Designing a nanobody against a phage head-to-tail connector protein

Our target is a head-to-tail connector complex protein from unclassified Caudoviricetes, possibly a single domain of it.

Target sequence: MVSRVGSNQFSKRLRLRKEKFEGASERMLKDAATAALEVMAANTPVDTSRALSNWLVTRDGPSSDYIEAHTPGKRGSTASMSLADTLALGRAEIEMFDMSRDADLFITNNTPYLRYNNGSTLTLLGQQAAKSALVGAKLFS

Starting nanobody, numbered sequentially along the chain: QVQLQESGGGLVQAGGSLRLSCAVSGITSSDYAMYWYRQAPGKQRELVAIITAGGITKYADSAKGRFTISRDNTKNTVYLQMDNLKPEDTAVYYCNADVDFIYYWGQGTQVTVSS

Structure prediction before any mutation:
Amino acid sequence: MVSRVGSNQFSKRLRLRKEKFEGASERMLKDAATAALEVMAANTPVDTSRALSNWLVTRDGPSSDYIEAHTPGKRGSTASMSLADTLALGRAEIEMFDMSRDADLFITNNTPYLRYNNGSTLTLLGQQAAKSALVGAKLFS
Amino acid sequence: QVQLQESGGGLVQAGGSLRLSCAVSGITSSDYAMYWYRQAPGKQRELVAIITAGGITKYADSAKGRFTISRDNTKNTVYLQMDNLKPEDTAVYYCNADVDFIYYWGQGTQVTVSS
């Protein structure tokens, strides 16, 4: 399938730029990105698991991919496995972020219906989760 | 009461191999990903490898080509095969599972690689 670059109107994305997080450590940025991914994935409707599987983390620009579900299936029967795999793959990419080489972490979902109804709300929740993680870390560091 | 128990650590010469195991109890499902992390003295805990519930594996750059993660769902056990070990691999190795946003950690197993 030919993927389109991140100017697509139906994509939703969250960009975490290291330059916007003055004073944040690499670990703090990784924790913020993880918090955002978890909230967005956990609140994704799971009718076919495909939307859930499309929370994709990248370092070199927003993903233009729209992939098949990690574990295809009906509501409830495969959602926990698709959620676990979405989180695992995203955490791996986040943990590979290197402040000396990377400028950004992108969390992107190109599922068409998320753009229209749920995607905007989900990315706002992700932004709030990332901000809360950074504020908490600064208060306790 | 999910519990993770690592085993297989020890002292090994550089260039040698070890196989770590992580047995998961208190859950009968395999619908979770498993992770290996390590923490060297004075350093932050870092990811080494993951295996997804669907069996996809990923590795940190420091582990690629030398370490292999695998799982046996009939035994609810994950493994880390470590080959061509180097002194910089010396660390406490932890397994981790994310089950419904609850992170379960093992107690860790020490791996020491002598030159």

Every structure and every change in binding here is a computed prediction, and none has been checked by experiment.

Variant 1. We change the nanobody's lysine 58 to tyrosine, in CDR2, and get a predicted loss. Lys58 rests against Leu89 on a target helix. With tyrosine, no reliable pose emerges, so we can only guess that a rigid ring fits less well than a flexible, charged chain.

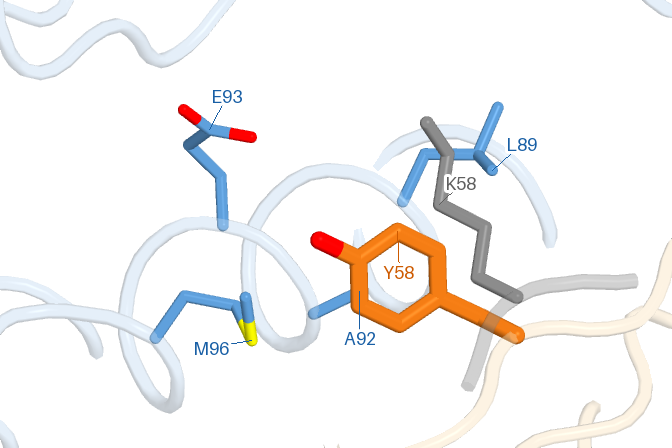
Lysine 58 to tyrosine near Leu89 and Glu93, with the old side chain gray, the new one orange and target residues blue. Dashes in these pictures mark polar contacts in a single prediction; the text counts only contacts that most of the models share.

Variant 2. Three changes come together: isoleucine 50 to glutamine and threonine 52 to arginine in CDR2, and tyrosine 103 to arginine in CDR3. The result is a predicted loss. In the baseline, Ile50 and Thr52 both touch the target's Leu89, while Tyr103 hydrogen-bonds to its Glu38. The variant's placement is uncertain, and we cannot single out a cause.

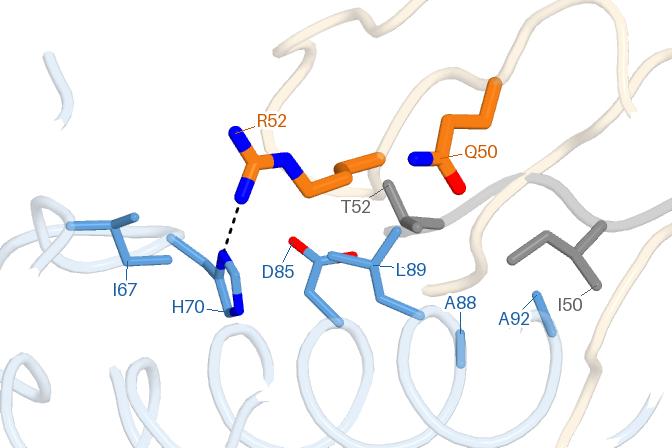
Threonine 52 to arginine and isoleucine 50 to glutamine, near the target's Asp85, Ala88, Leu89 and Ala92.

Variant 3. Methionine 34 to isoleucine, in CDR1, brings a predicted gain and becomes the baseline. Neither side chain makes lasting contact with the target, so the interface offers no explanation. The effect may lie within the nanobody's own fold.

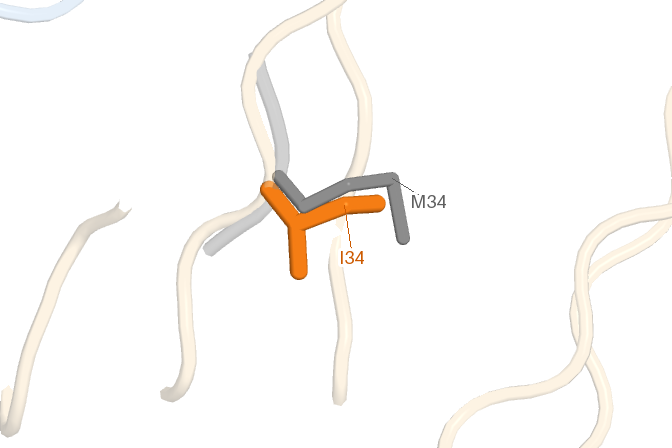
Methionine 34 to isoleucine, with no target residue near enough to draw.

Variant 4. In CDR2 we change threonine 52 to isoleucine, isoleucine 56 to leucine and lysine 58 to arginine. This is a predicted gain, and all three carry forward. Ile52 keeps the contacts with the target's Asp85 and Leu89 and adds His70, on a loop. Leu56 settles against Leu89, which Ile56 only grazed, and Arg58 stays on it. The nanobody also shifts: Tyr37 trades its hydrogen bond to the target's Arg91 for one to Glu95, and Tyr35 eases off the helix. Its Leu47 reaches the target's Met96, and its Asp61 forms a salt bridge with the target's Arg59. Greater nonpolar coverage of Leu89 may help, but the changes share the credit.

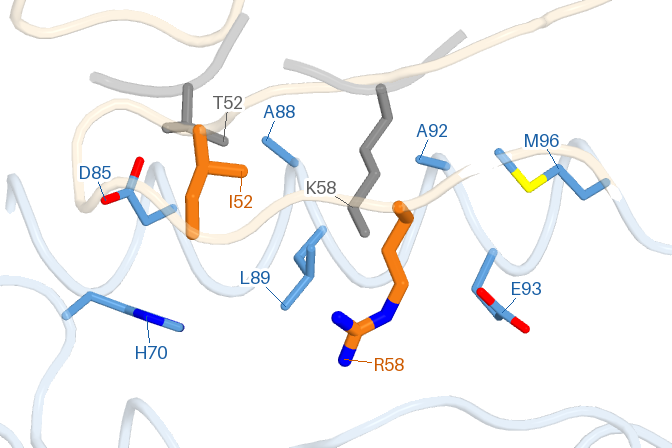
Threonine 52 to isoleucine and lysine 58 to arginine, near the target's His70, Asp85, Leu89 and Glu93.

Variant 5. Alanine 53 to glycine, in CDR2, leaves predicted binding about the same, and we keep alanine. Both residues hydrogen-bond to the target's Asp85 through the backbone, which presumably makes the methyl group dispensable.

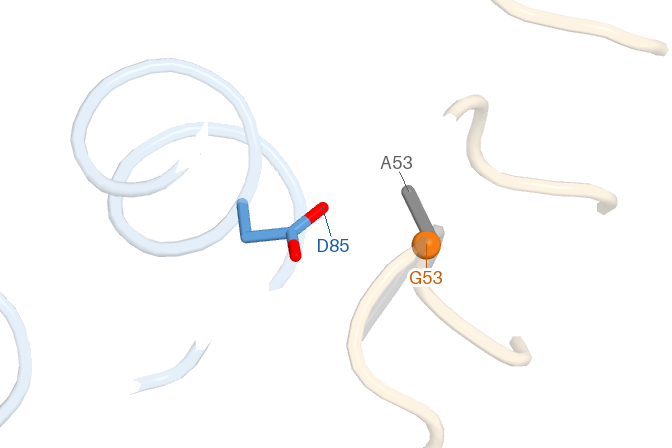
Alanine 53 to glycine beside the target's Asp85.

Variant 6. We combine aspartate 31 to asparagine, in CDR1, with isoleucine 52 to threonine and leucine 56 to isoleucine, for a predicted loss. Asn31 makes fuller contact with the target's Met81, but position 52 loses His70 and position 56 almost leaves Leu89. The pose moves, returning the nanobody's Tyr35 to the helix and breaking its Tyr37 bond to the target's Glu95. Much of the rearrangement from variant 4 is undone.

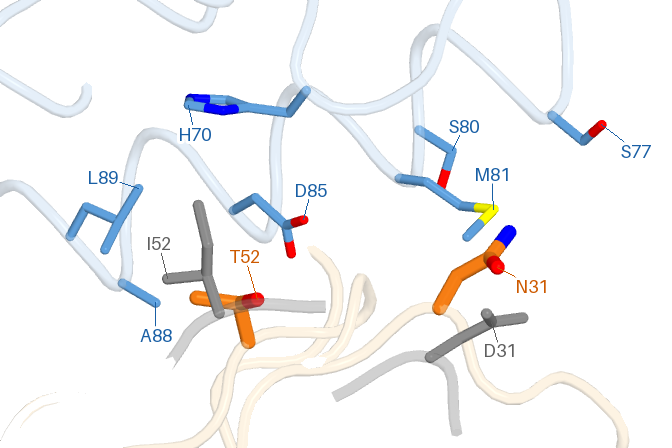
Isoleucine 52 to threonine and aspartate 31 to asparagine, near the target's His70, Met81, Asp85 and Leu89.

Variant 7. Isoleucine 52 to tyrosine, arginine 58 to phenylalanine and tyrosine 59 to serine give a large predicted loss. The baseline's Ile52 and Arg58 flank the target's Leu89, while its Tyr59 only brushes Met96. The new rings may crowd the helix, but without a dependable pose that remains conjecture.

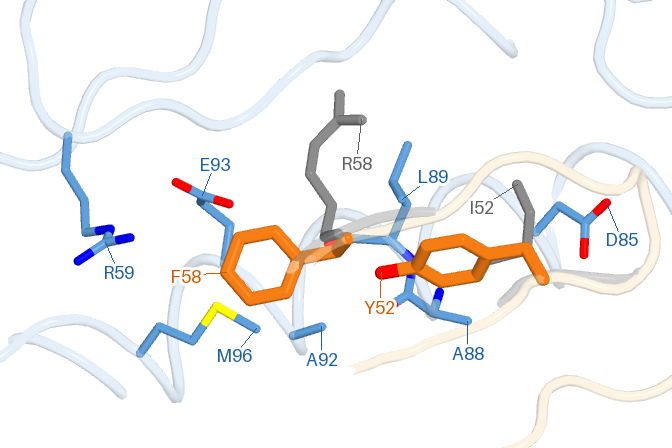
Isoleucine 52 to tyrosine and arginine 58 to phenylalanine, overlaid on the baseline pose near the target's Asp85, Leu89 and Glu93.

Variant 8. Next come glycine 54 to glutamate, arginine 58 to isoleucine and tyrosine 59 to leucine, all in CDR2. The predicted loss is large, and the nanobody has no clear placement. Gly54 normally offers a backbone hydrogen bond to the target's Asp85, so glutamate could bring two negative charges together. The other changes may matter too.

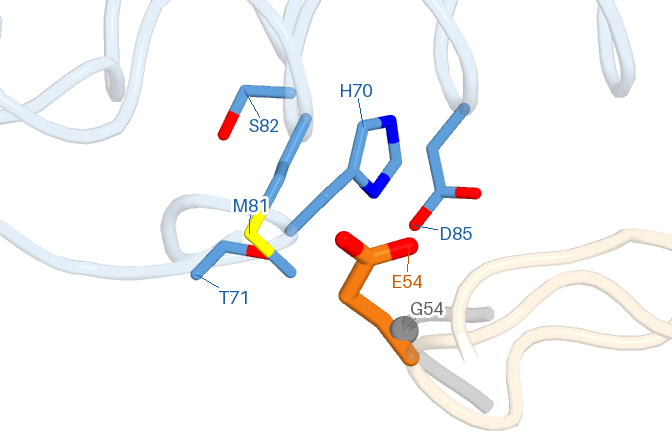
Glycine 54 to glutamate, overlaid on the baseline pose near the target's His70, Met81 and Asp85.

Variant 9. Isoleucine 50 to tryptophan, on its own, produces a large predicted loss. Ile50 lies against the target's Ala88 and Ala92, whose small side chains let it approach the helix closely. No convincing pose is found with tryptophan, which probably needs more room than this spot allows.

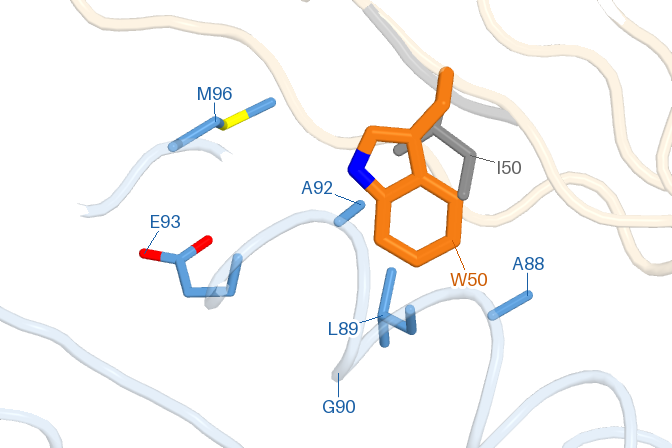
Isoleucine 50 to tryptophan, overlaid on the baseline pose near the target's Ala88, Leu89 and Ala92.

Variant 10. We try isoleucine 52 to leucine with leucine 56 to isoleucine, and see a large predicted loss. Both baseline residues touch the target's Leu89, and after the swap the pose is uncertain. Notice that size and hydrophobicity are preserved while the branch points move, which suggests that shape matters at one or both positions.

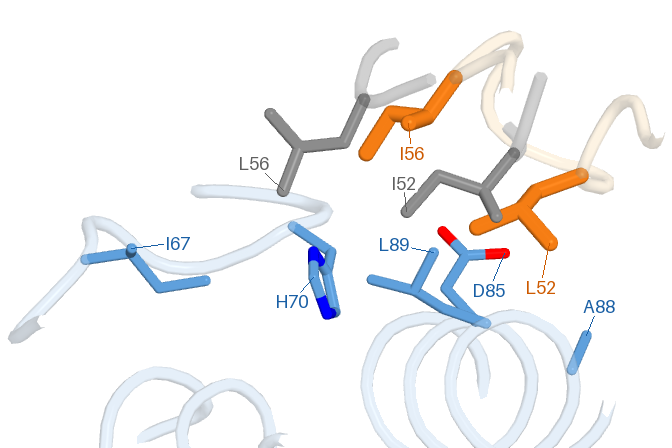
Isoleucine 52 to leucine and leucine 56 to isoleucine, near the target's His70, Asp85 and Leu89.

Variant 11. A predicted loss follows glycine 54 to alanine and leucine 56 to aspartate. Ala54 preserves the backbone bond to the target's Asp85 and adds contact with His70. Asp56 gives up Leu89 and only skims His70. Putting a charge where nonpolar side chains met seems the likelier cost, though neither change is tested alone.

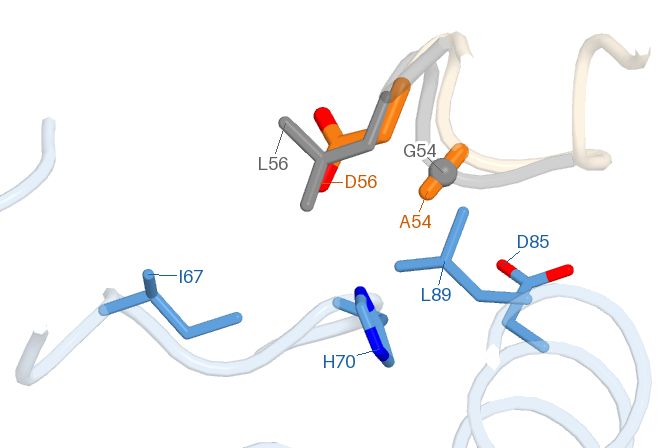
Glycine 54 to alanine and leucine 56 to aspartate, near the target's His70, Asp85 and Leu89.

Variant 12. Tyrosine 35 to serine, in CDR1, with isoleucine 52 to threonine comes out as a large predicted loss. Position 35 loses its faint touch on the target's Ala88. Thr52 hydrogen-bonds to Asp85 but lets go of His70, and the nanobody's Ala53 and Tyr37 lose their bonds to the target's Asp85 and Glu95. New polar contacts from CDR3 to the target's Arg91 apparently cannot compensate.

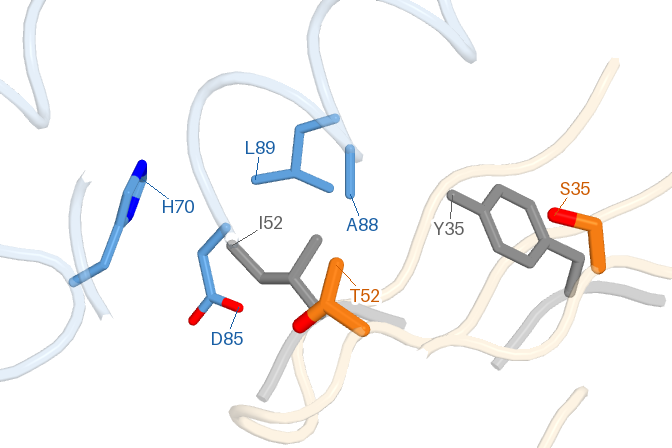
Isoleucine 52 to threonine and tyrosine 35 to serine, near the target's His70, Asp85, Ala88 and Leu89.

Variant 13. Pairing isoleucine 52 to threonine with aspartate 98 to tyrosine, in CDR3, yields a predicted loss. Asp98 has no steady partner, whereas Tyr98 meets the target's Ala84 and Leu87. But Thr52 again misses His70, and the pose shifts, taking the nanobody's Leu56 off Leu89 and its Leu47 off Met96. Any benefit from the tyrosine may be masked.

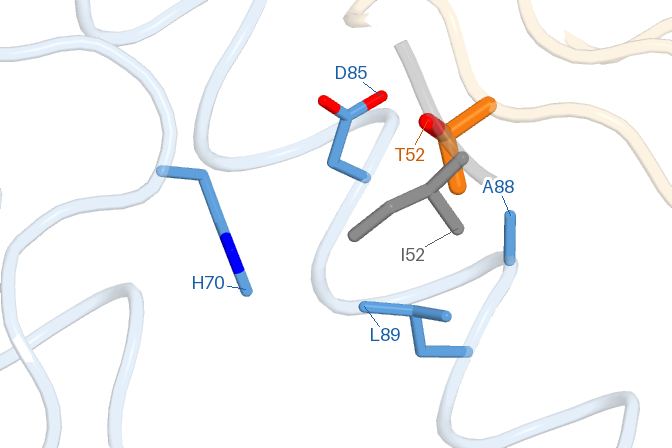
Isoleucine 52 to threonine, near the target's His70, Asp85, Ala88 and Leu89.

Variant 14. For tyrosine 35 to glycine, isoleucine 52 to threonine and arginine 58 to lysine, the prediction is a large loss. Gly35 makes no lasting contact, and Thr52 loses the target's His70. Lys58 stays on Leu89 and gains a salt bridge to Glu93, and the nanobody's Asp98 pairs with Arg91. Yet the pose shifts, and the framework's links to the target's Glu95 and Arg59 disappear. Added salt bridges do not guarantee a better design.

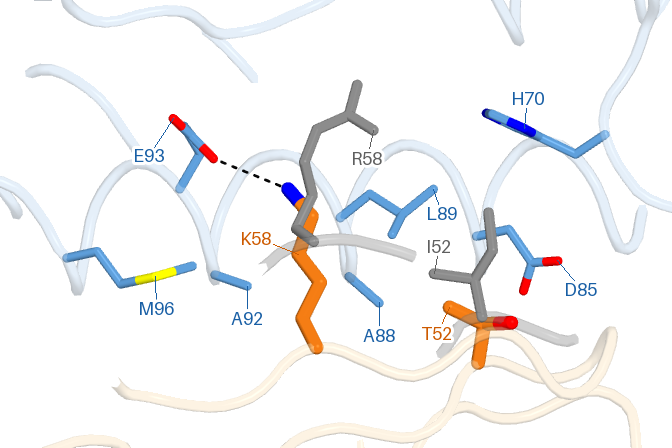
Isoleucine 52 to threonine and arginine 58 to lysine, near the target's His70, Leu89 and Glu93.

Variant 15. Isoleucine 52 to valine and arginine 58 to tyrosine lead to a large predicted loss, with no trustworthy pose. Valine may be too short to span the target's His70 and Leu89 as Ile52 does. We cannot separate the changes, though tyrosine at 58 also fares poorly alone in variant 1.

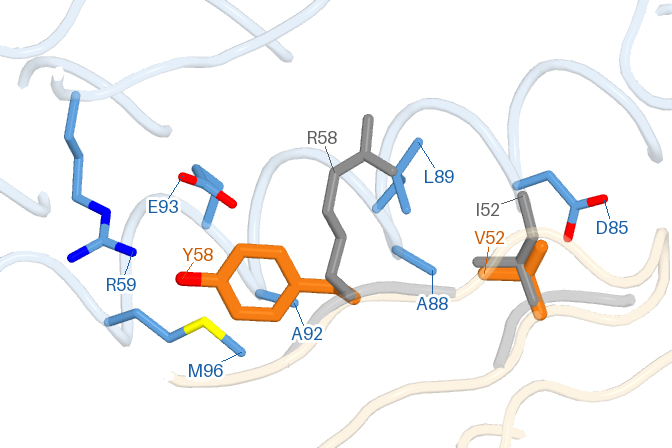
Isoleucine 52 to valine and arginine 58 to tyrosine, overlaid on the baseline pose near the target's Asp85, Leu89 and Glu93.

Variant 16. We change aspartate 31 to asparagine and aspartate 98 to glutamate. The pair gives a predicted gain and joins the baseline. Neutral Asn31 rests on the target's Met81, which aspartate scarcely reached. Glu98, one carbon longer than before, forms a salt bridge with the target's Arg91 where Asp98 had no steady contact. The nanobody's Arg58 also picks up a salt bridge to Glu93. Either change, or both, could be responsible.

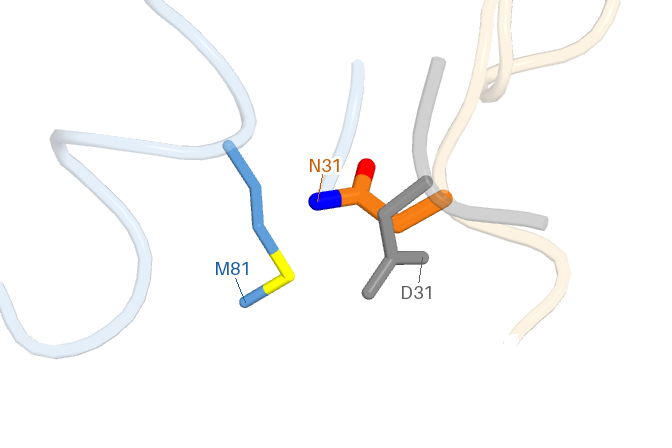
Aspartate 31 to asparagine beside the target's Met81.

Variant 17. Isoleucine 52 to threonine, now alone, causes a large predicted loss. Ile52 touches the target's His70, Asp85, Ala88 and Leu89, while threonine keeps only Asp85 and Leu89. The pose shifts, and the nanobody's Tyr37, Leu47 and Leu56 lose their respective links to Glu95, Met96 and Leu89, although its Asn31 and Tyr35 gain contacts. The larger nonpolar side chain at 52 appears to hold the whole arrangement in place.

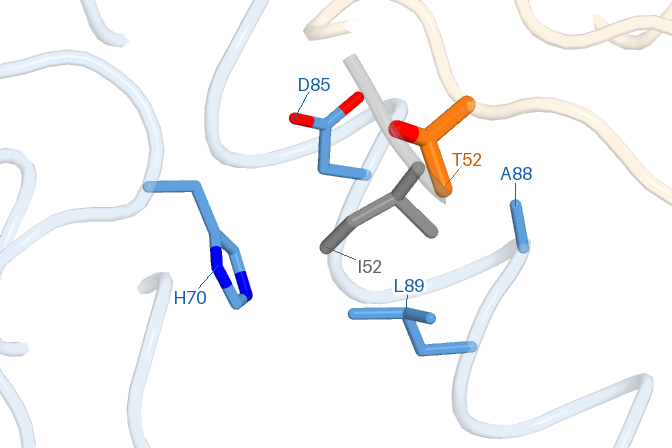
Isoleucine 52 to threonine, with the target's His70, Asp85, Ala88 and Leu89.

The best design is variant 16, a large predicted gain over the start, with a confidently modelled interface. It carries Asn31, Ile34, Ile52, Leu56, Arg58 and Glu98.

Final sequence: QVQLQESGGGLVQAGGSLRLSCAVSGITSSNYAIYWYRQAPGKQRELVAIIIAGGLTRYADSAKGRFTISRDNTKNTVYLQMDNLKPEDTAVYYCNAEVDFIYYWGQGTQVTVSS

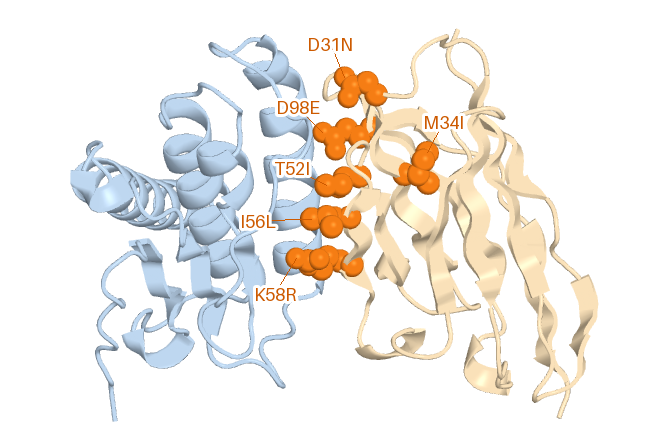
The final complex, with the target pale blue, the nanobody pale orange and the changed side chains as orange spheres.

So what does this target want? The predictions favor a close nonpolar fit along its helical stretch from Met81 to Met96. On the nanobody, that means isoleucine at 52 between the target's His70 and Leu89, leucine at 56 on Leu89, isoleucine at 50 over Ala88 and Ala92, and leucine at 47 reaching Met96. Small residues at 53 and 54 present their backbone to the target's Asp85. Around this core, the favored design pairs its Tyr37, Arg58, Asp61 and Glu98 with the target's Glu95, Glu93, Arg59 and Arg91, respectively. It also places Asn31 on the target's Met81 and keeps Ile34, whose predicted benefit is unexplained.

The clearest things to avoid in the nanobody are threonine at 52, tryptophan at 50 and tyrosine at 58. With less certainty, because they come in combinations, the predictions also disfavor other replacements for Ile52, acidic residues at 54 or 56, and shrinking Tyr35.